Editing a nanobody against an Olsenella barstar-domain protein

Our target was a barstar (barnase inhibitor) domain-containing protein from an unclassified Olsenella.

Target sequence, possibly a single domain: MKKVELRESALGGPEELHALLARELGFPTYYGGNLSALADCLEELAAPTRITLEQDGSRRGDGSWFDRARAVIERSGIQNPTLEVVIHA

Starting nanobody, numbered sequentially along the chain: QVQLQESGGGLVQPGGSLRLSCAASGSTSSINIMGWYRQAPGKQRELVAAILVYGTTAYADSVKGRFTISRDNAKNTVYLQMNSLKPEDTAVYYCTARLFGEPEDYWGQGTQVTVSS

Co-folded model of the target and the binder:
Amino acid sequence: MKKVELRESALGGPEELHALLARELGFPTYYGGNLSALADCLEELAAPTRITLEQDGSRRGDGSWFDRARAVIERSGIQNPTLEVVIHA
Amino acid sequence: QVQLQESGGGLVQPGGSLRLSCAASGSTSSINIMGWYRQAPGKQRELVAAILVYGTTAYADSVKGRFTISRDNAKNTVYLQMNSLKPEDTAVYYCTARLFGEPEDYWGQGTQVTVSS
């Protein structure tokens, strides 16, 4: 089981989120660092993986980047049963 | 173990509506995702709609704007409101549940939806 923790308060922006996930989950070197590429990579995960999101509202606002990433990650977990998404909000 | 019981299927004219229900029983405290898949004759099962324990929903493109998934936490029941039904929606509809820590879905027995003029 691969386990990755994403803390809203610890990430300064979407670039850090993408870099962390690409590194921890072994995304291809051509990974584009956008939400579409994230969904594709998460849906292709073959090894059992848990992503835990710690959301405390520190990046809250209309269209917040963390909320958008969370929605993509959650939906990818629906599409790929090897990916389990846990939300602590 | 989770048991899933669908209801609400039937025969309806194009443009009509149906509401499917699925009640979960057994070890329901760990349910992460509940949803609906459908399978038409000769076709693969496809996701129709899903709802996470956190409230996030997902829909197949072919049903967006016409179908709405919802849940009643007190009854461990998920609903699929199907409006503006088309003949291409004809299929057996299966309720599914995925538990935390378990990658395999539980499946209901299915309920037939037939849309025919």

Every structure and change in binding described here was computed, and none was measured.

Bearing I33L and F100V, the binder was predicted to bind far less strongly than the starting design. Its Ile33 in CDR1 had rested on target Ile78, and its Phe100 in CDR3 on target Glu84 and Val86. The variant had no reliable pose, and either edit could have spoiled the fit.

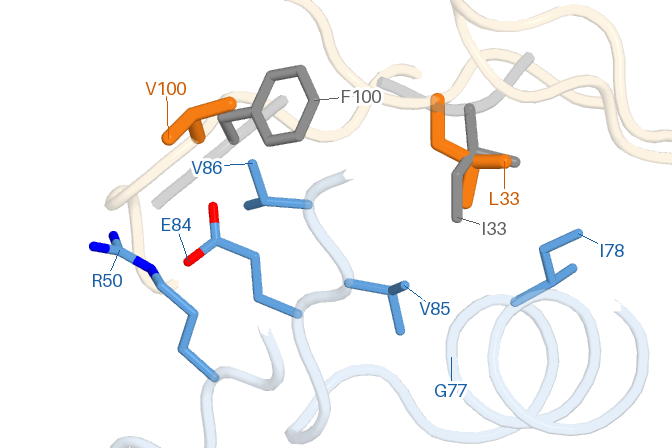
I33L and F100V near target Ile78, Glu84 and Val86, with old side chains gray, new ones orange and target residues blue. These views use one predicted model apiece and draw its polar contacts as dashes; the text counts only contacts that most of the models share.

Y54W, T57I and F100L together were very unfavorable for predicted binding. In CDR2, Tyr54 had lain against target Val86 and Ile87, hydrogen-bonding to the Ile87 backbone, while Thr57's backbone bonded to target Arg75. With both replaced, along with Phe100, the binder could not be placed with confidence.

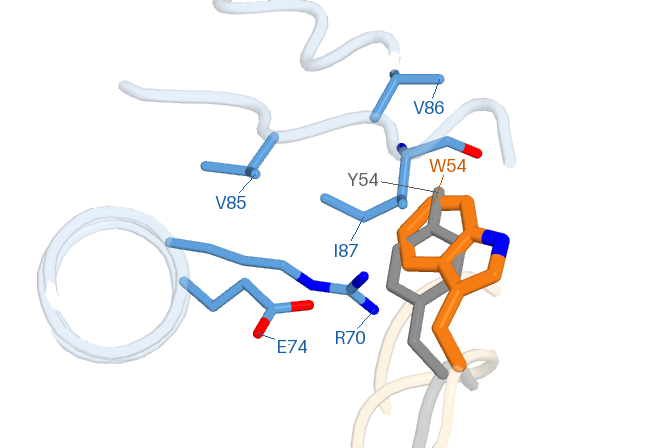
Y54W near target Glu74, Val86 and Ile87.

We then looked at Y54L alone, and the predicted call was sharply reduced binding. No dependable pose emerged. Leucine is hydrophobic but lacks tyrosine's ring and hydroxyl, so greasy bulk alone seemed insufficient beside this target strand.

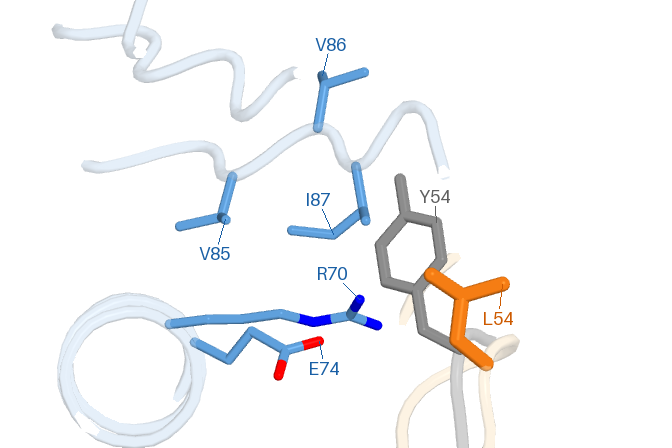
Y54L overlaid on the earlier pose, near target Val86 and Ile87.

With L52S, the binder was predicted to bind more strongly, and it became the current lead. Leu52 in CDR2 had pressed against target Glu74 and Ile78, whereas serine hydrogen-bonded to Glu74. Binder Tyr54 now touched Glu74 too, and binder Ala58 met Ile78 as Ala50 left it. A small hydroxyl probably suited the acidic side chain better than a hydrocarbon did.

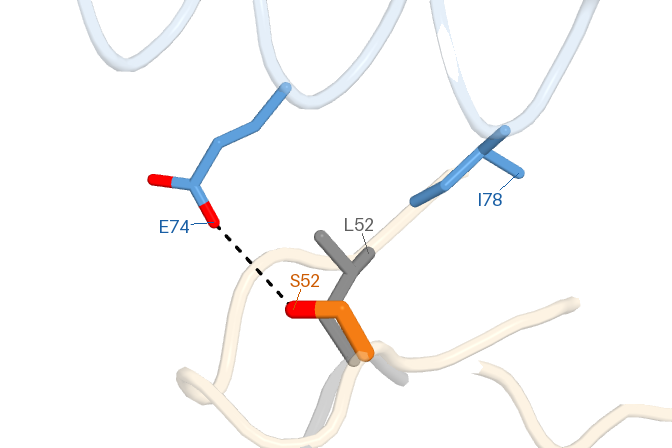
L52S beside target Glu74 and Ile78.

R98I, F100D and G101N, all in CDR3, were strongly unfavorable for modelled binding. Arg98 had bonded to the backbone of target Gly77 and leaned on Pro81, and Gly101's backbone had bonded to target Glu84. Isoleucine cannot donate arginine's hydrogen bonds, and Asp100 might repel Glu84, but without a credible pose these remained guesses.

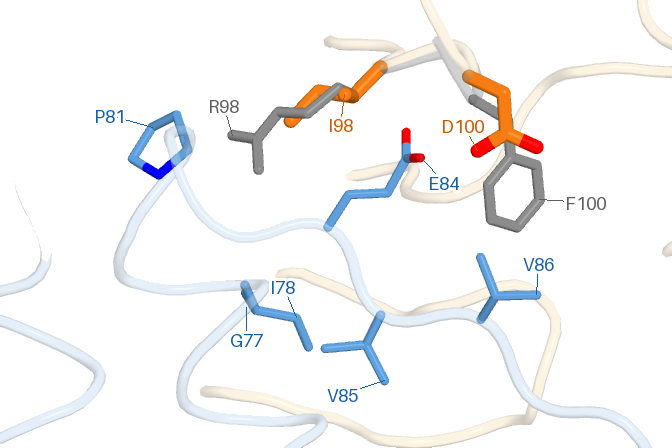
R98I and F100D overlaid on the earlier pose, near target Gly77, Pro81 and Glu84.

Next came N32F, Y54E and T56K, with a prediction of much weaker binding. Binder Asn32 had only grazed target Val85, but Tyr54 and Thr56 both touched target Glu74, Thr56 through a hydrogen bond. No settled pose was found. Trading the tyrosine for an acid beside Glu74 was one plausible cause.

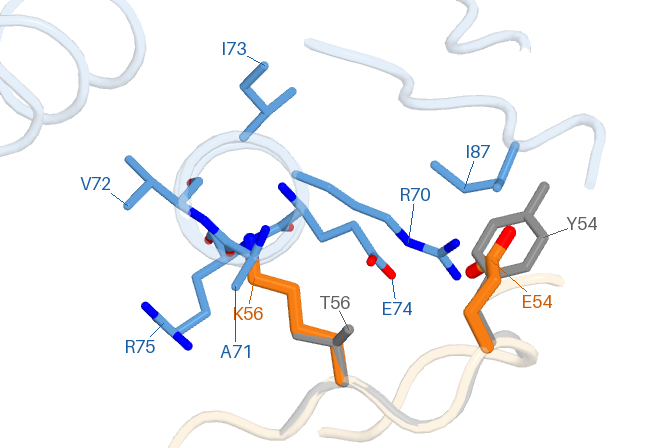
Y54E and T56K overlaid on the earlier pose, near target Glu74 and Ile87.

Carrying T56W, R98H and G101A, the binder was expected to hold the target far less tightly. Its position was again uncertain. Tryptophan removed Thr56's hydroxyl from beside target Glu74, and histidine may have been too short to reach the target backbone as Arg98 had.

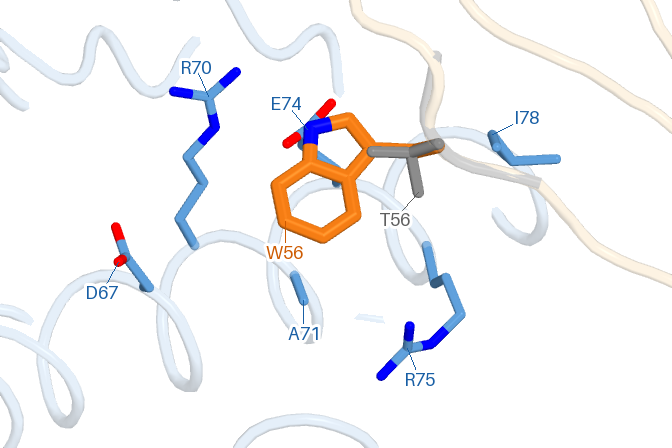
T56W overlaid on the earlier pose, near target Glu74 and Arg75.

I33V, T56S and D105E were unfavorable for computed binding. Val33 still touched target Ile78, Ser56 still bonded to target Glu74, and binder position 105 had no lasting contact either way. Binder Ser52 picked up Ile78, while Tyr54 lost Glu74. Trimming a carbon from both 33 and 56 may have loosened the fit, though the contacts gave no clear answer.

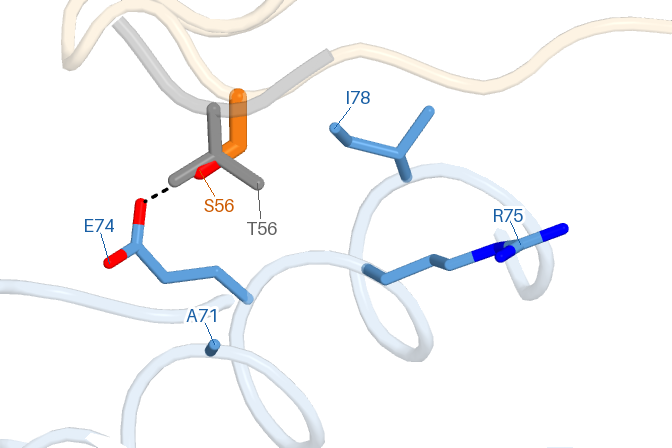
T56S near target Glu74 and Arg75.

For N32W, F100Y and P103F, the predicted call was enhanced binding, and this became the current lead. Where Asn32 had brushed target Val85, tryptophan covered Gly77, Glu84 and Val85. Tyr100 kept phenylalanine's contacts and added Val85, hydrogen-bonding to its backbone. Pro103 had made no persistent contact in the preceding lead, but phenylalanine spread across target Met1, Pro48, Pro81, Thr82 and Glu84. Binder Ala50 also regained Ile78. The rings probably buried more surface, although this step could not divide the credit.

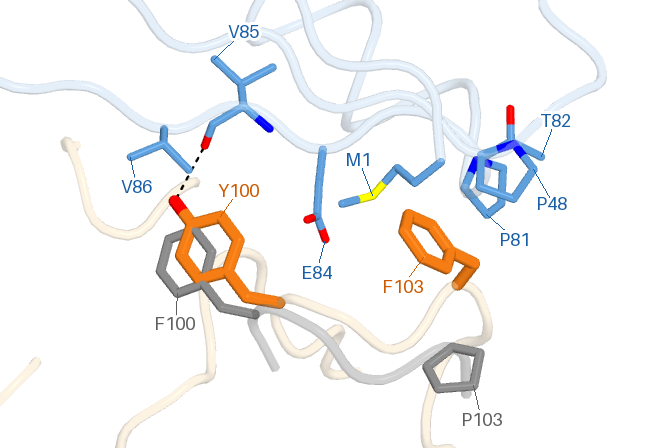
F100Y and P103F near target Met1, Pro48, Glu84 and Val85.

Bearing G101S and E104H as well, the binder was predicted to bind more strongly, so both were carried into the current lead. Ser101 kept glycine's backbone bond to target Glu84 and added a hydrogen bond to target Arg50. Neither glutamate nor histidine at binder position 104 held a contact. The serine offered the visible explanation, but removing a negative charge might also have helped.

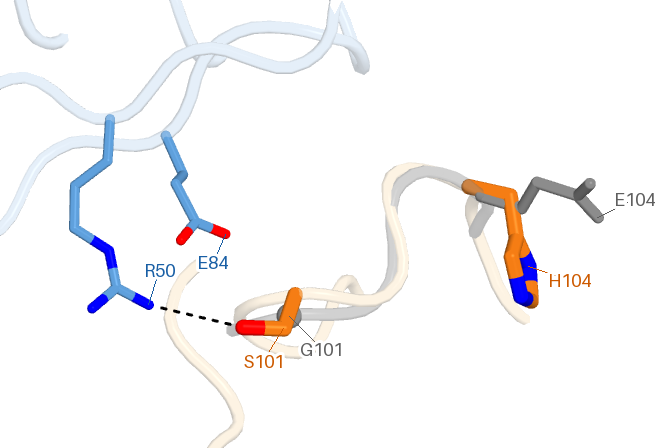
G101S and E104H, with target Arg50 and Glu84.

F103L was highly unfavorable for predicted binding. The ring had covered target Met1, Pro48, Thr82 and Glu84, while leucine only just reached Pro48, and binder Ala50 slipped off Ile78. This single edit suggested that the patch needed a broad side chain.

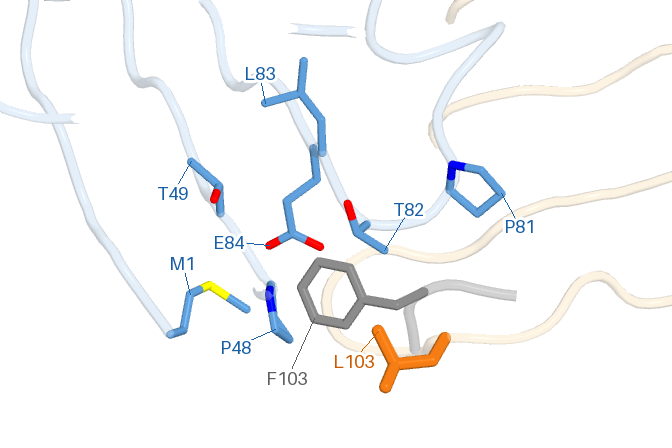
F103L near target Met1, Pro48, Thr82 and Glu84.

We looked at Y54L, A58V and Y100A, and the prediction was greatly reduced binding. The edits removed both tyrosines that bonded to the target strand's backbone and enlarged the alanine against target Ile78. No trustworthy pose resulted, as with Y54L alone, so we learned little about the other edits.

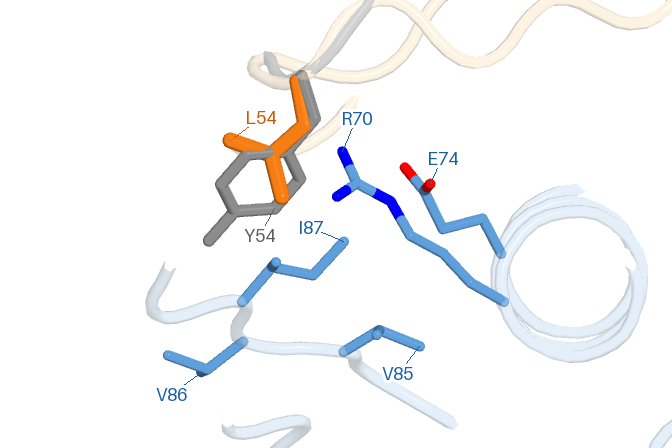
Y54L overlaid on the earlier pose, near target Glu74, Val86 and Ile87.

With the reversion F103P, the binder was modelled as binding much less strongly. Proline kept only target Glu84 from phenylalanine's patch, and binder Arg98 lost its bond to the Ile78 backbone. Here was direct support for Phe103's contribution to the current lead.

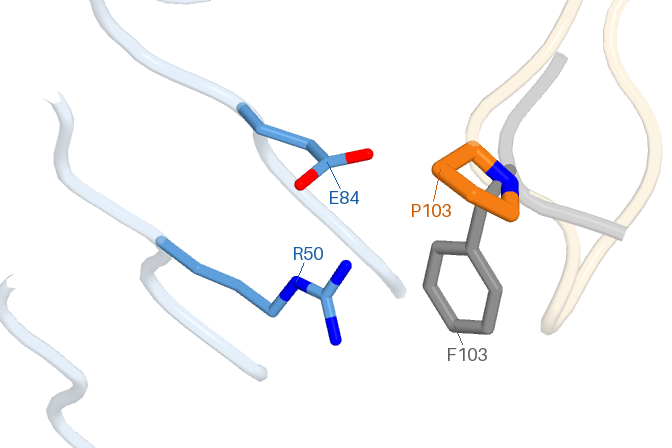
F103P near target Arg50 and Glu84, with the old binder laid onto the new pose.

W32N, L99I and Y100W were very unfavorable for expected binding. Asn32 gave up tryptophan's contacts, and binder position 99 stayed without any steady one. Trp100 touched only target Glu84, losing Val86 and the bond to Val85, so a larger ring did not mean more coverage. Binder Ser52 and Ser101 also lost their bonds to target Glu74 and Arg50, and Ala50 left Ile78, suggesting that the disturbance had spread.

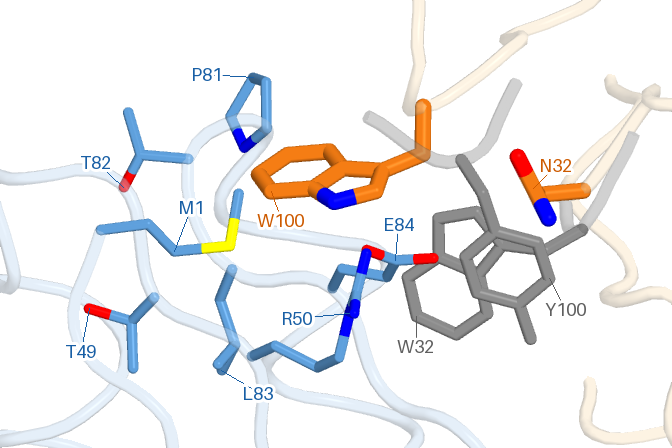
W32N and Y100W, with target Arg50, Pro81 and Glu84.

Turning to S52K, the predicted call was far weaker binding. Lysine might seem a natural partner for target Glu74, to which serine had bonded, yet no convincing pose was found. Leucine had been tolerated and serine preferred, so the site probably could not accommodate a long, charged chain.

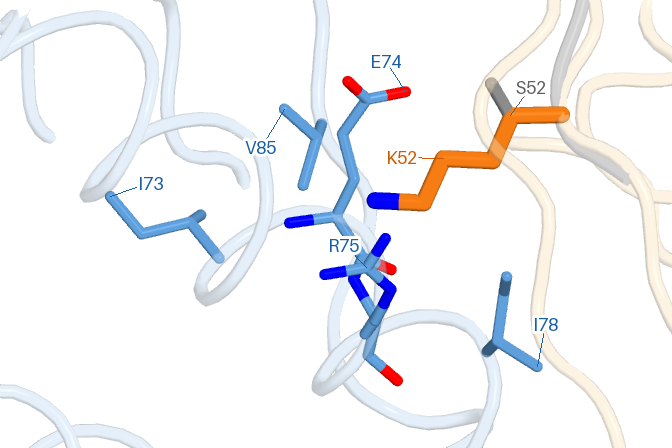
S52K overlaid on the earlier pose, near target Glu74 and Ile78.

Bearing S101N and F103L, the binder was predicted to bind far less strongly. Its pose shifted. Position 101 exchanged target Arg50 and Glu84 for His88 and a backbone bond with Ile87, while Leu103 left the Met1 patch for Arg50, Glu84 and Val86. Binder Trp32 moved from target Gly77 and Glu84 to Glu74 and Ile87, and Tyr54 lost Glu74. The new contacts evidently did not compensate, though F103L had been costly even alone.

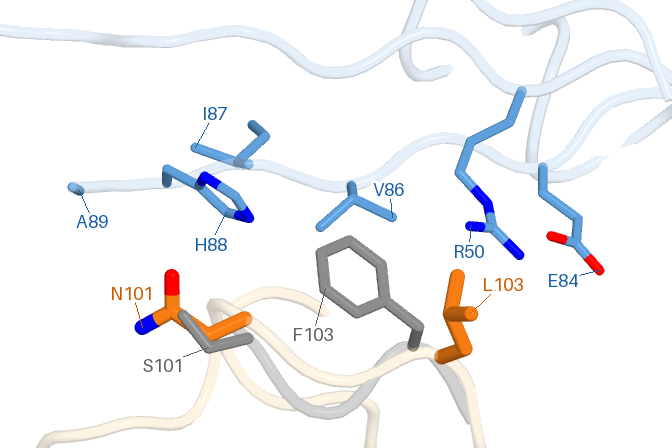
S101N and F103L near target Arg50, Glu84 and Ile87, with the old binder laid onto the new pose.

S52Y with R98G was strongly unfavorable for predicted binding, leaving the pose unresolved. Tyrosine may have crowded the spot where serine bonded to target Glu74. Glycine meanwhile removed the side chain that had bonded to the target's Gly77 and Ile78 backbone and rested on Pro81.

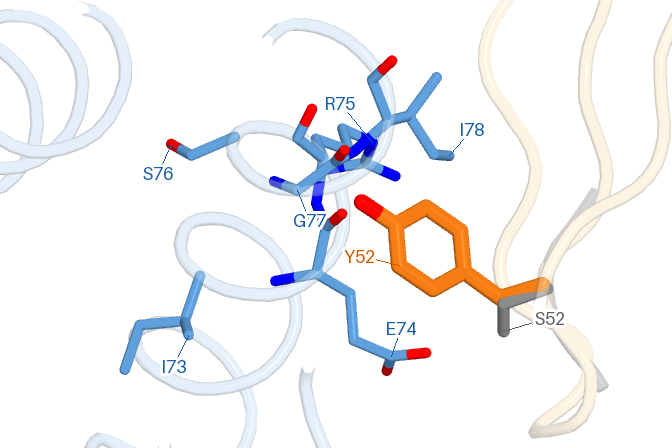
S52Y overlaid on the earlier pose, near target Glu74 and Ile78.

The best design overall carried N32W, L52S, F100Y, G101S, P103F and E104H. It was predicted to bind far better than the start, with a confidently modelled interface.

Final sequence: QVQLQESGGGLVQPGGSLRLSCAASGSTSSIWIMGWYRQAPGKQRELVAAISVYGTTAYADSVKGRFTISRDNAKNTVYLQMNSLKPEDTAVYYCTARLYSEFHDYWGQGTQVTVSS

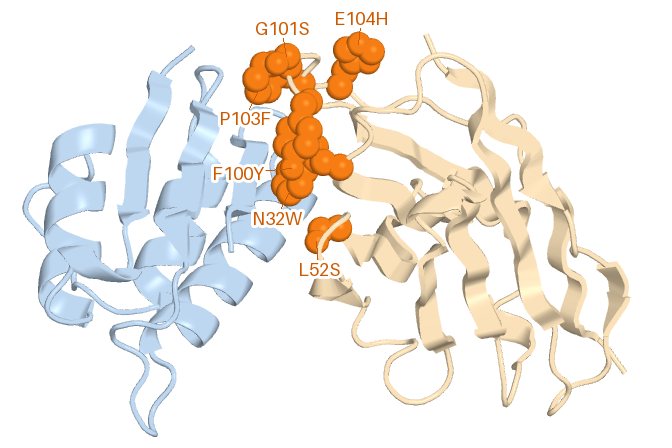
The final complex, with the target pale blue, the binder pale orange and the changed side chains as orange spheres.

So what did this target want? Along its helical face, the predictions favored small hydroxyl residues at binder positions 52 and 56 for target Glu74, with Ile33, Ala50 and Ala58 around target Ile78. The binder's Thr57 backbone met Arg75, and its Arg98 reached the backbone of Gly77 and Ile78. Along the target strand, they favored tyrosines at binder positions 54 and 100, combining packing with backbone hydrogen bonds, plus Trp32 over Val85 and Ser101 beside Arg50. Binder Phe103 covered the patch around target Met1 and Pro48.

Single edits gave the firmest support to Ser52, Tyr54 and Phe103, while the other preferences rested on grouped edits or contacts alone. The predictions argued against leucine at 54, leucine or proline at 103, and lysine at 52, and, less conclusively, against replacing Arg98 or giving up the six-membered ring at 100.